A minibinder against tRNA-specific adenosine deaminase

The binder covered a surface of tRNA-specific adenosine deaminase formed largely by the C-terminal helix and neighboring loops. Phenylalanines and leucines made a nonpolar patch there, bordered by arginines and lysines. The starting design, a 65-residue minibinder, laid its fourth helix across the patch and met the basic border with acidic residues from its second helix. All structures were modeled, so every effect on binding described here is a prediction rather than a measurement.

Target sequence: MTKDEKFMQEAISEALKAEQIGEVPIGAIIVVDDQIVSRAHNLRESEQRSIAHAELLAIDEACKATGSWRLEDAVLYVTLEPCPMCAGAIVLSRVKKVVFGAYDPKGGCAGTLMNLLDDERFNHQSEVIGGVLENQCGELLSQFFRNLRQRKKQAKSK

Starting binder sequence: PVDLSGMSDREQFREVRRMAREGDSAAFDEALDFLEENDYEGYELFGPDELYALFREVERAEARQ

Predicted starting complex, target first:
Amino acid sequence: MTKDEKFMQEAISEALKAEQIGEVPIGAIIVVDDQIVSRAHNLRESEQRSIAHAELLAIDEACKATGSWRLEDAVLYVTLEPCPMCAGAIVLSRVKKVVFGAYDPKGGCAGTLMNLLDDERFNHQSEVIGGVLENQCGELLSQFFRNLRQRKKQAKSK
Amino acid sequence: PVDLSGMSDREQFREVRRMAREGDSAAFDEALDFLEENDYEGYELFGPDELYALFREVERAEARQ
């Protein structure tokens, strides 16, 4: 396994924690000098906060842990391609590199709909690598929704 | 069965959201079956957060019936 694959496994572990509490299984970590400085997972539904995405929570925690709003030496690993909100947070916190797992056909802003992370009009650009453990990351989402459907069908069969 | 053919992504989302808001769980399920039969995962078409919100809307609508 590559270094990026090893760290993506840690983001997947965070995604599984989200699943355990009934959240969409998206996880993120932030790495500085090969050390994980923050971990987070999706909490939007549990906290009823539109900003409680894995990436944004991980960025916020990393800033606290390092004592700086600037994450210029940080690599963000996230299991799903960043949405517009999180891509903006990545740019504004000056994250050096983003590694993501599955592509997001509906909302992806790190290469799919657009790429906010490499737009020359911004003062900062992040390196972007997508598709790392892509199938594993996508299967987390597929299995989560299949399980929701299965539980729903079982509840209605009586 | 529900047939969403000929609709844009936006139109399909609006129909599925209507089914969810009305608590029409059978139509909602059939709509998801339709998408899967056409090689689409619902979360890929609507986004995972939005699809999950639709499941919660169905749940809430059913609880009120």

Each trial made substitutions in the binder and was compared with the best design so far, whose sequence changed only when a variant ranked higher.

1. D29Q+D49A replaced two aspartates: D29 formed a salt bridge with target R149, while D49 paired with target R44 and hydrogen-bonded to target H53. The variant ranked lower than the starting design. Q29 still hydrogen-bonded to target R149, but A49 merely rested against target R44. Removing two charge pairs probably explained the decline, although their shares could not be separated.

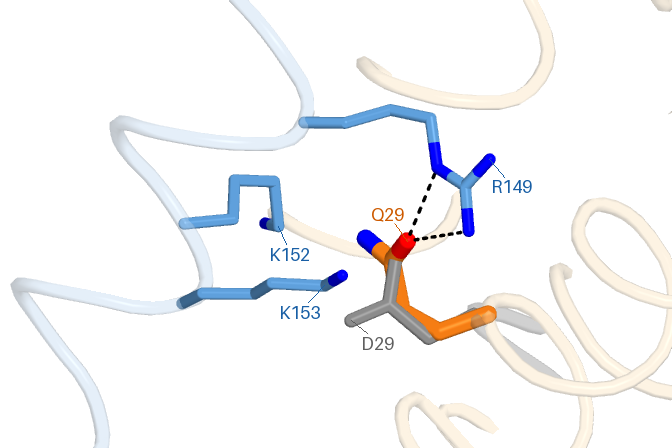
D29Q beside target R149, K152 and K153, with the old side chain in gray, the new one in orange and target residues in blue. Only one of the repeated predictions is pictured each time, with dashes for its possible hydrogen bonds; the discussion ignores those that don't recur across predictions.

2. P48L+E50Y changed two residues in helix 4, where P48 lay against target L80 and F145 and E50 grazed target R44. The pair ranked far worse. L48 additionally reached target V24 and L141, whereas Y50 found no lasting partner. The extra nonpolar contact may have been outweighed by losing a proline that shaped the start of the helix.

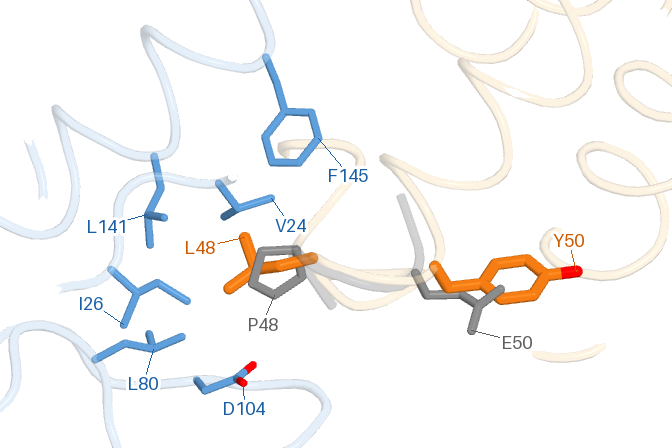
P48L+E50Y with target V24, L80, L141 and F145.

3. L51I+A53H altered the same helix at L51, which touched target F145, and A53, which brushed target R44 and E45. This design ranked far lower. I51 kept its contact, while the new histidine made no stable one. The contacts explained little, though both new residues generally favor helices less than those they replaced.

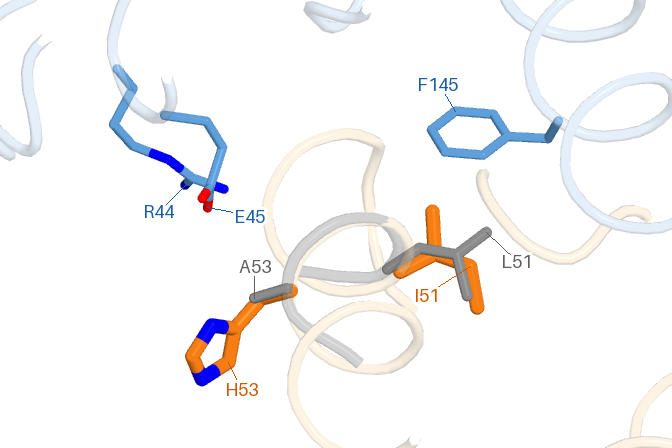
L51I+A53H near target R44, E45 and F145.

4. L32F exchanged a helix 2 leucine that lay against target R149. It ranked higher and was carried forward. F32 met the same arginine, and binder D29 switched its salt bridge from target R149 to K152. An aromatic face may suit the flat, cationic end of arginine better than a branched aliphatic side chain does.

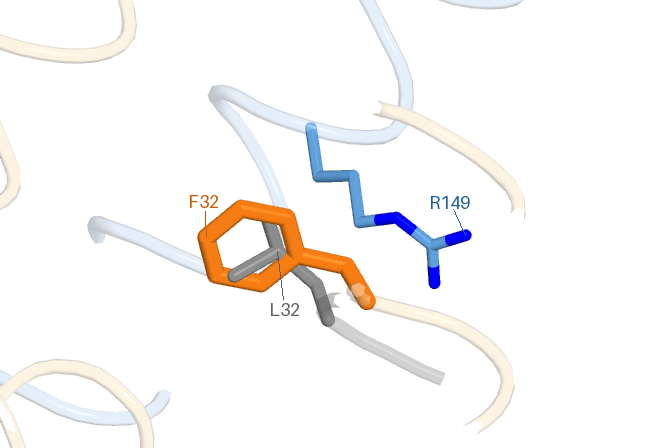
L32F beside target R149.

5. F46M+G47A+E62L involved three marginal contacts: F46 in helix 3 and G47 in the next loop skimmed target K106, and E62 in helix 4 by then scarcely reached target K152 and K156. The combination ranked far worse. The binder could not be placed reliably on the target, leaving no new contacts to interpret. A turn that needed glycine was one possible cause, and lost charge near the lysines another.

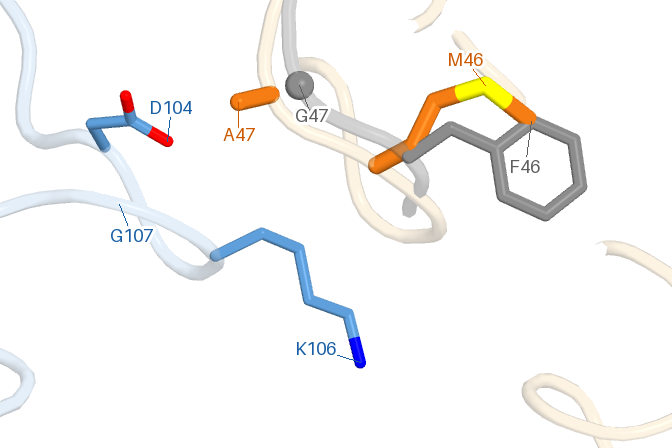
F46M+G47A with target D104, K106 and G107.

6. L45A shortened a helix 3 leucine that had only glancing contact with target K106. The result ranked lower. A45 touched that lysine just as lightly, so the cost may have arisen in the binder's own packing.

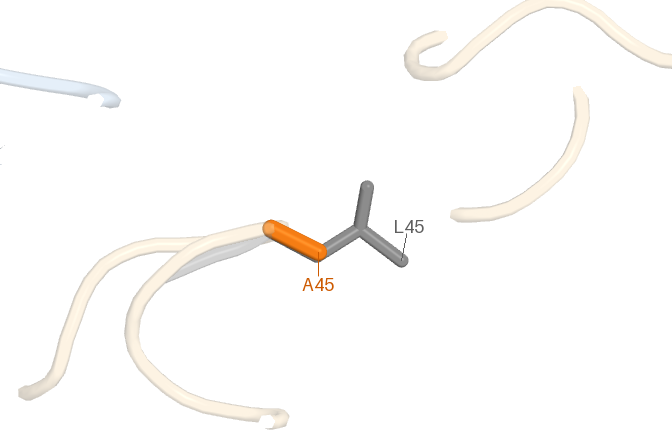
L45A, with no target residue close enough to be drawn.

7. E41I+E44L+F55R replaced loop residue E41, hydrogen-bonded to target S142; E44, resting on target P105; and F55, lying along target L148, R149 and K152. It ranked far lower, and no dependable binding arrangement emerged. An arginine facing the basic target helix was plausibly repelled, but losing the two glutamates could also have mattered.

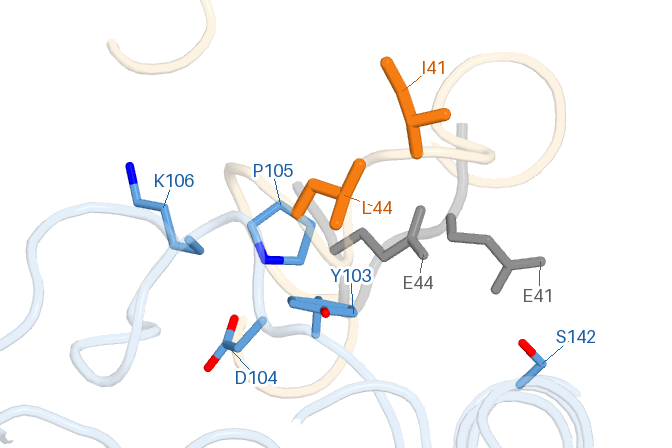
E41I+E44L laid onto the earlier design's pose, with target P105, K106 and S142.

8. S25W+L45W put tryptophans in place of S25, a helix 2 residue hydrogen-bonded to target K152, and L45, at the fringe of target K106. The variant ranked worse. W25 spread over target R149, K152 and K156, while W45 stayed peripheral. Binder F28, D29 and F55 all lost interactions with target K152, suggesting that the added bulk displaced useful contacts.

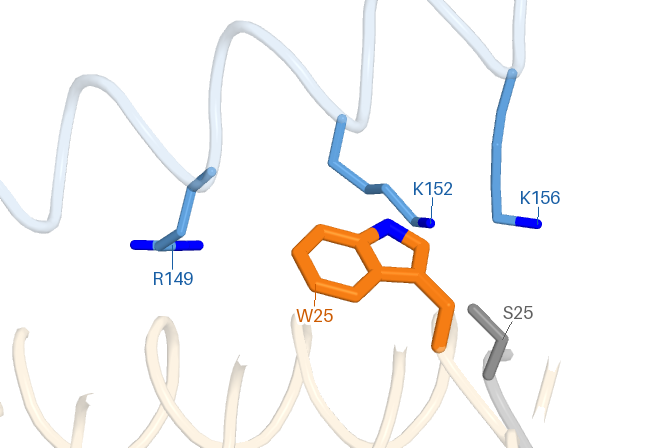
S25W with target R149, K152 and K156.

9. E36D+G47L changed E36, a helix 2 salt-bridge partner of target R149, and the loop glycine that grazed target K106. Together they ranked far worse. D36 preserved the bridge and L47 leaned on the lysine, but binder P48 and R56 lost their packing against target L80 and E45, respectively. As in trial 5, replacing glycine may have strained the turn into helix 4.

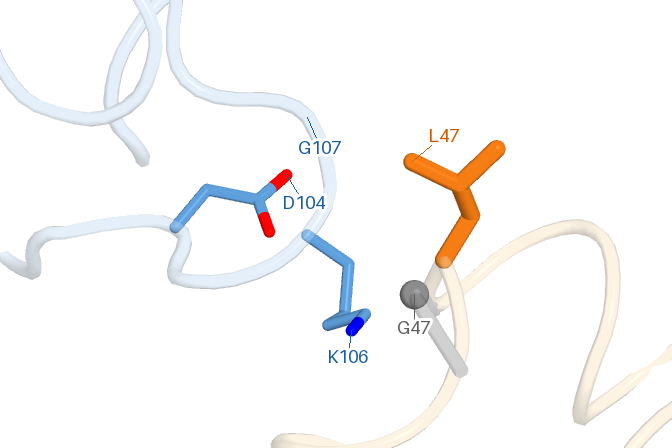
G47L near target D104, K106 and G107.

10. Y43F+F55N+V58I altered three residues facing the target's C-terminal helix. Y43 hydrogen-bonded to the backbone of target G138 and touched target L141, S142 and F145; F55 covered target L148, R149 and K152; and V58 met target K152. The design ranked far lower. The binder shifted, bringing F43 to target A102 and P105 and both N55 and I58 to target R151. Losing the ring at position 55 or the hydroxyl at 43 may have let it slide.

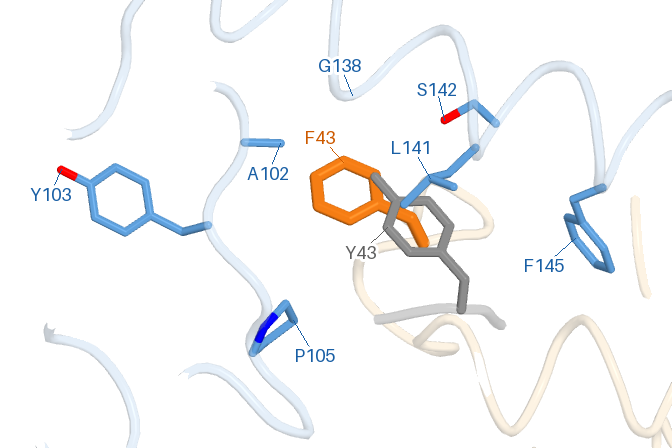
Y43F with target A102, P105, G138, L141, S142 and F145.

11. D33E+L45H+P48L replaced D33, paired with target R149 and K153; L45, barely reaching target K106; and P48, seated on target L80 and F145. This set ranked far worse. E33 kept only the lysine bridge, H45 remained marginal, and L48 added contact with target L141. The parallel with trial 2 suggested a structural role for the proline, though neither trial isolated it.

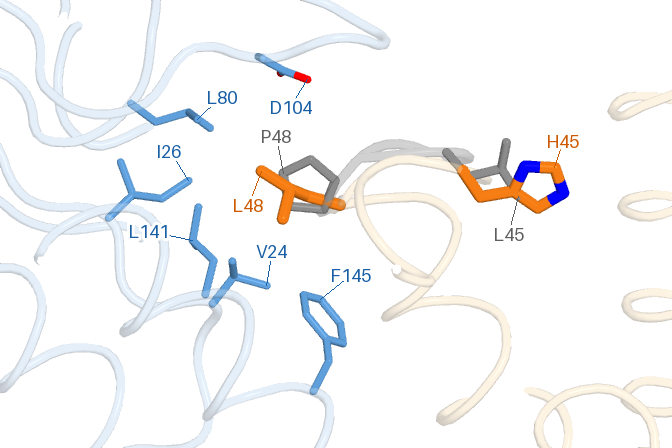
L45H+P48L with target V24, L80, L141 and F145.

12. D49Y+Y52H+A53D reworked helix 4. D49 had engaged target R44 and H53, Y52 had bonded to the backbone of target G22 amid target V24, E45, F144, F145 and L148, and A53 had lacked a steady partner. The variant ranked higher, and all three substitutions were kept. Y49 lay against target I26, R44 and H53, while H52 retained the backbone bond and every neighbor except target L148. Broader packing at position 49 may have repaid the lost salt bridge, even with binder D53 near the like charge of target E45, but no single substitution could be credited.

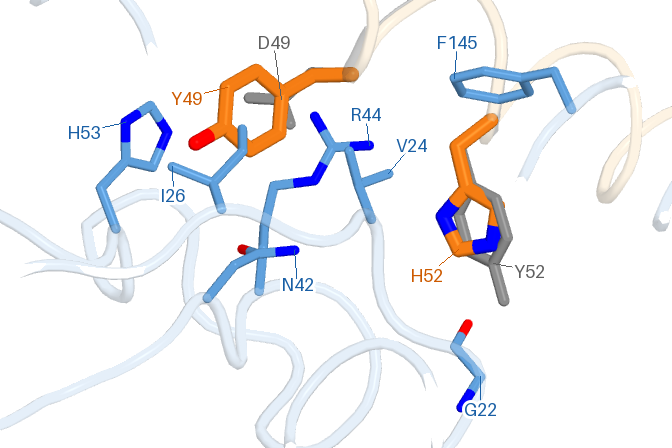
D49Y+Y52H with target G22, V24, I26, R44, H53 and F145.

13. R56M replaced a helix 4 arginine that both lay against target E45 and formed a salt bridge with it. The design ranked about the same and was not adopted. M56 preserved the packing, which suggested that the charge pair contributed little net benefit.

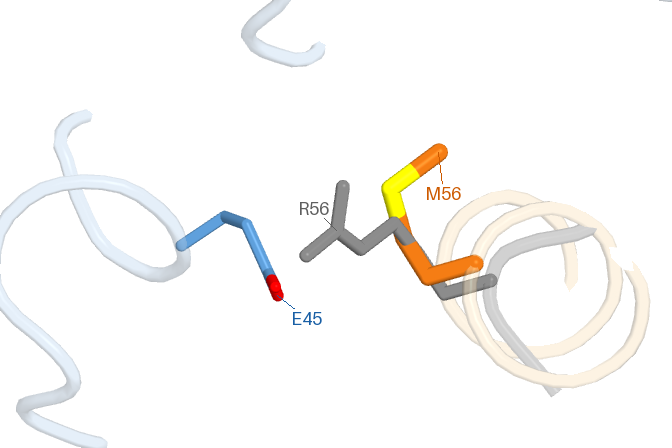
R56M beside target E45.

14. E44I+H52T+F55W changed E44, next to target P105; H52, bonded to target G22 and nestled among target V24, E45, F144 and F145; and F55, spanning target F145, L148, R149 and K152. The result ranked far lower. I44 kept its contact, W55 lost target F145, and T52 lost the backbone bond and hardly reached the nonpolar patch. Threonine was probably too short for this site, although the other substitutions may have contributed.

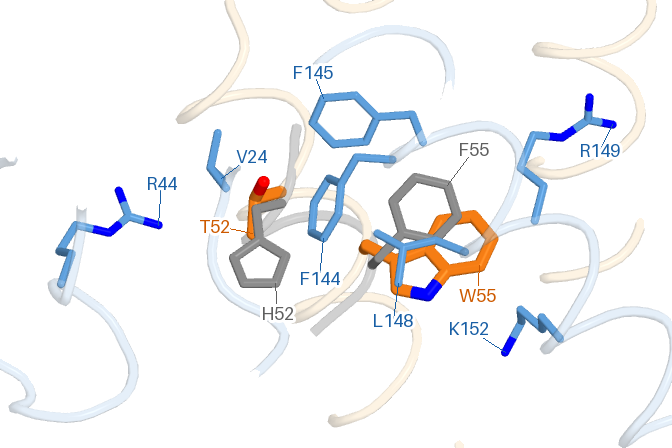
H52T+F55W with target V24, F144, F145, L148, R149 and K152.

15. G42P+R56M combined a change at a helix 3 glycine lacking stable target contact with replacement of the arginine paired with target E45. It ranked better and became the best design so far. M56 rested on that glutamate, P42 had no regular partner, and the salt bridge of binder D29 returned to target R149. Because R56M alone had been neutral, the gain appeared to depend on the proline, which perhaps stiffened the start of helix 3.

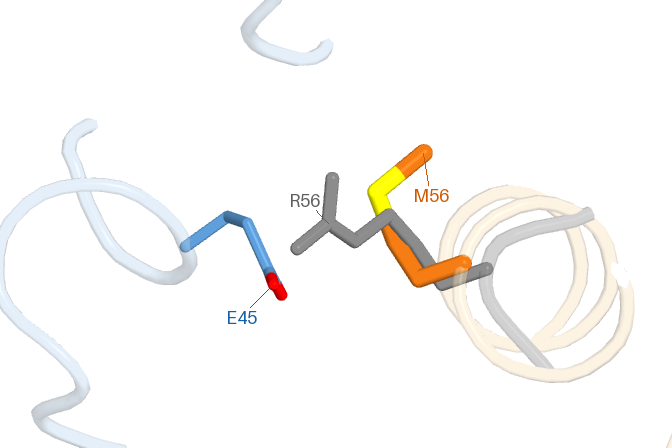
R56M with target E45.

16. F32E put an acid in place of the ring lying against target R149. It ranked lower. E32 touched the arginine without forming a salt bridge, and binder D29 and D33 lost theirs to it. Another carboxylate in this already acidic stretch probably disturbed the charge network that the ring had complemented.

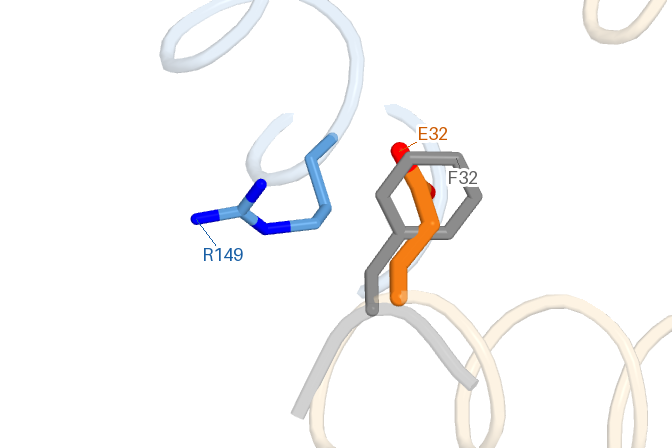
F32E beside target R149.

17. Y43H exchanged the helix 3 tyrosine that covered target L141, S142 and F145. The variant ranked level with the best design so far, so tyrosine stayed. H43 kept those neighbors and hydrogen-bonded to target S142, suggesting that either polar ring could fill the site.

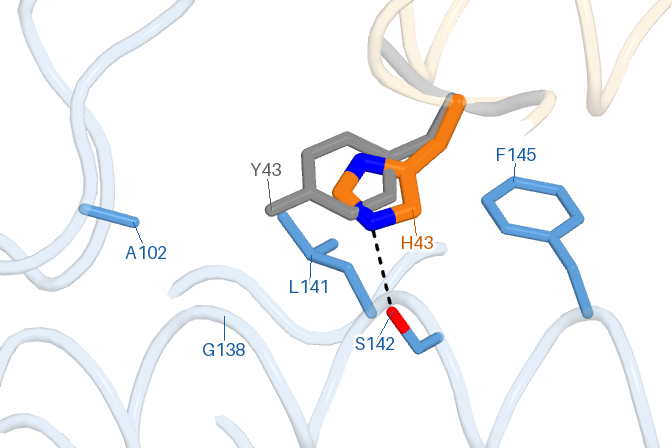
Y43H with target G138, L141, S142 and F145.

The best design overall came from trial 15 and carried L32F+G42P+D49Y+Y52H+A53D+R56M. It ranked far higher than the starting design, and its interface was predicted with confidence.

Final binder sequence: PVDLSGMSDREQFREVRRMAREGDSAAFDEAFDFLEENDYEPYELFGPYELHDLFMEVERAEARQ

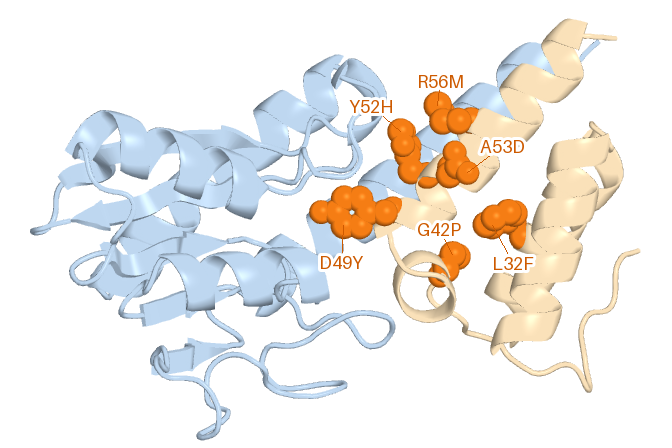
The final complex, with the target in pale blue, the binder in pale orange and side chains that differ from the start as orange spheres.

The predictions favored a binder that surrounded target R149 with acids at positions 29, 33 and 36 and an aromatic ring at 32. They also favored covering target F145 and its nonpolar neighbors with tyrosine or histidine at 43, proline at 48, leucine at 51 and phenylalanine at 55. Beside that patch, the preferred combination had tyrosine at 49 against target I26, R44 and H53, and a polar ring at 52 able to reach the backbone of target G22. Position 56 accepted arginine or methionine, while binder P42 and G47 seemed to serve the backbone's shape.

The predictions argued against an acid at 32 and against trimming L45 to alanine. With less certainty, because the substitutions came in groups, they also disfavored tryptophan at 25, a short side chain at 52, and replacement of binder G47, P48 or F55. Added nonpolar contact was a poor guide on its own, particularly at the turn into helix 4.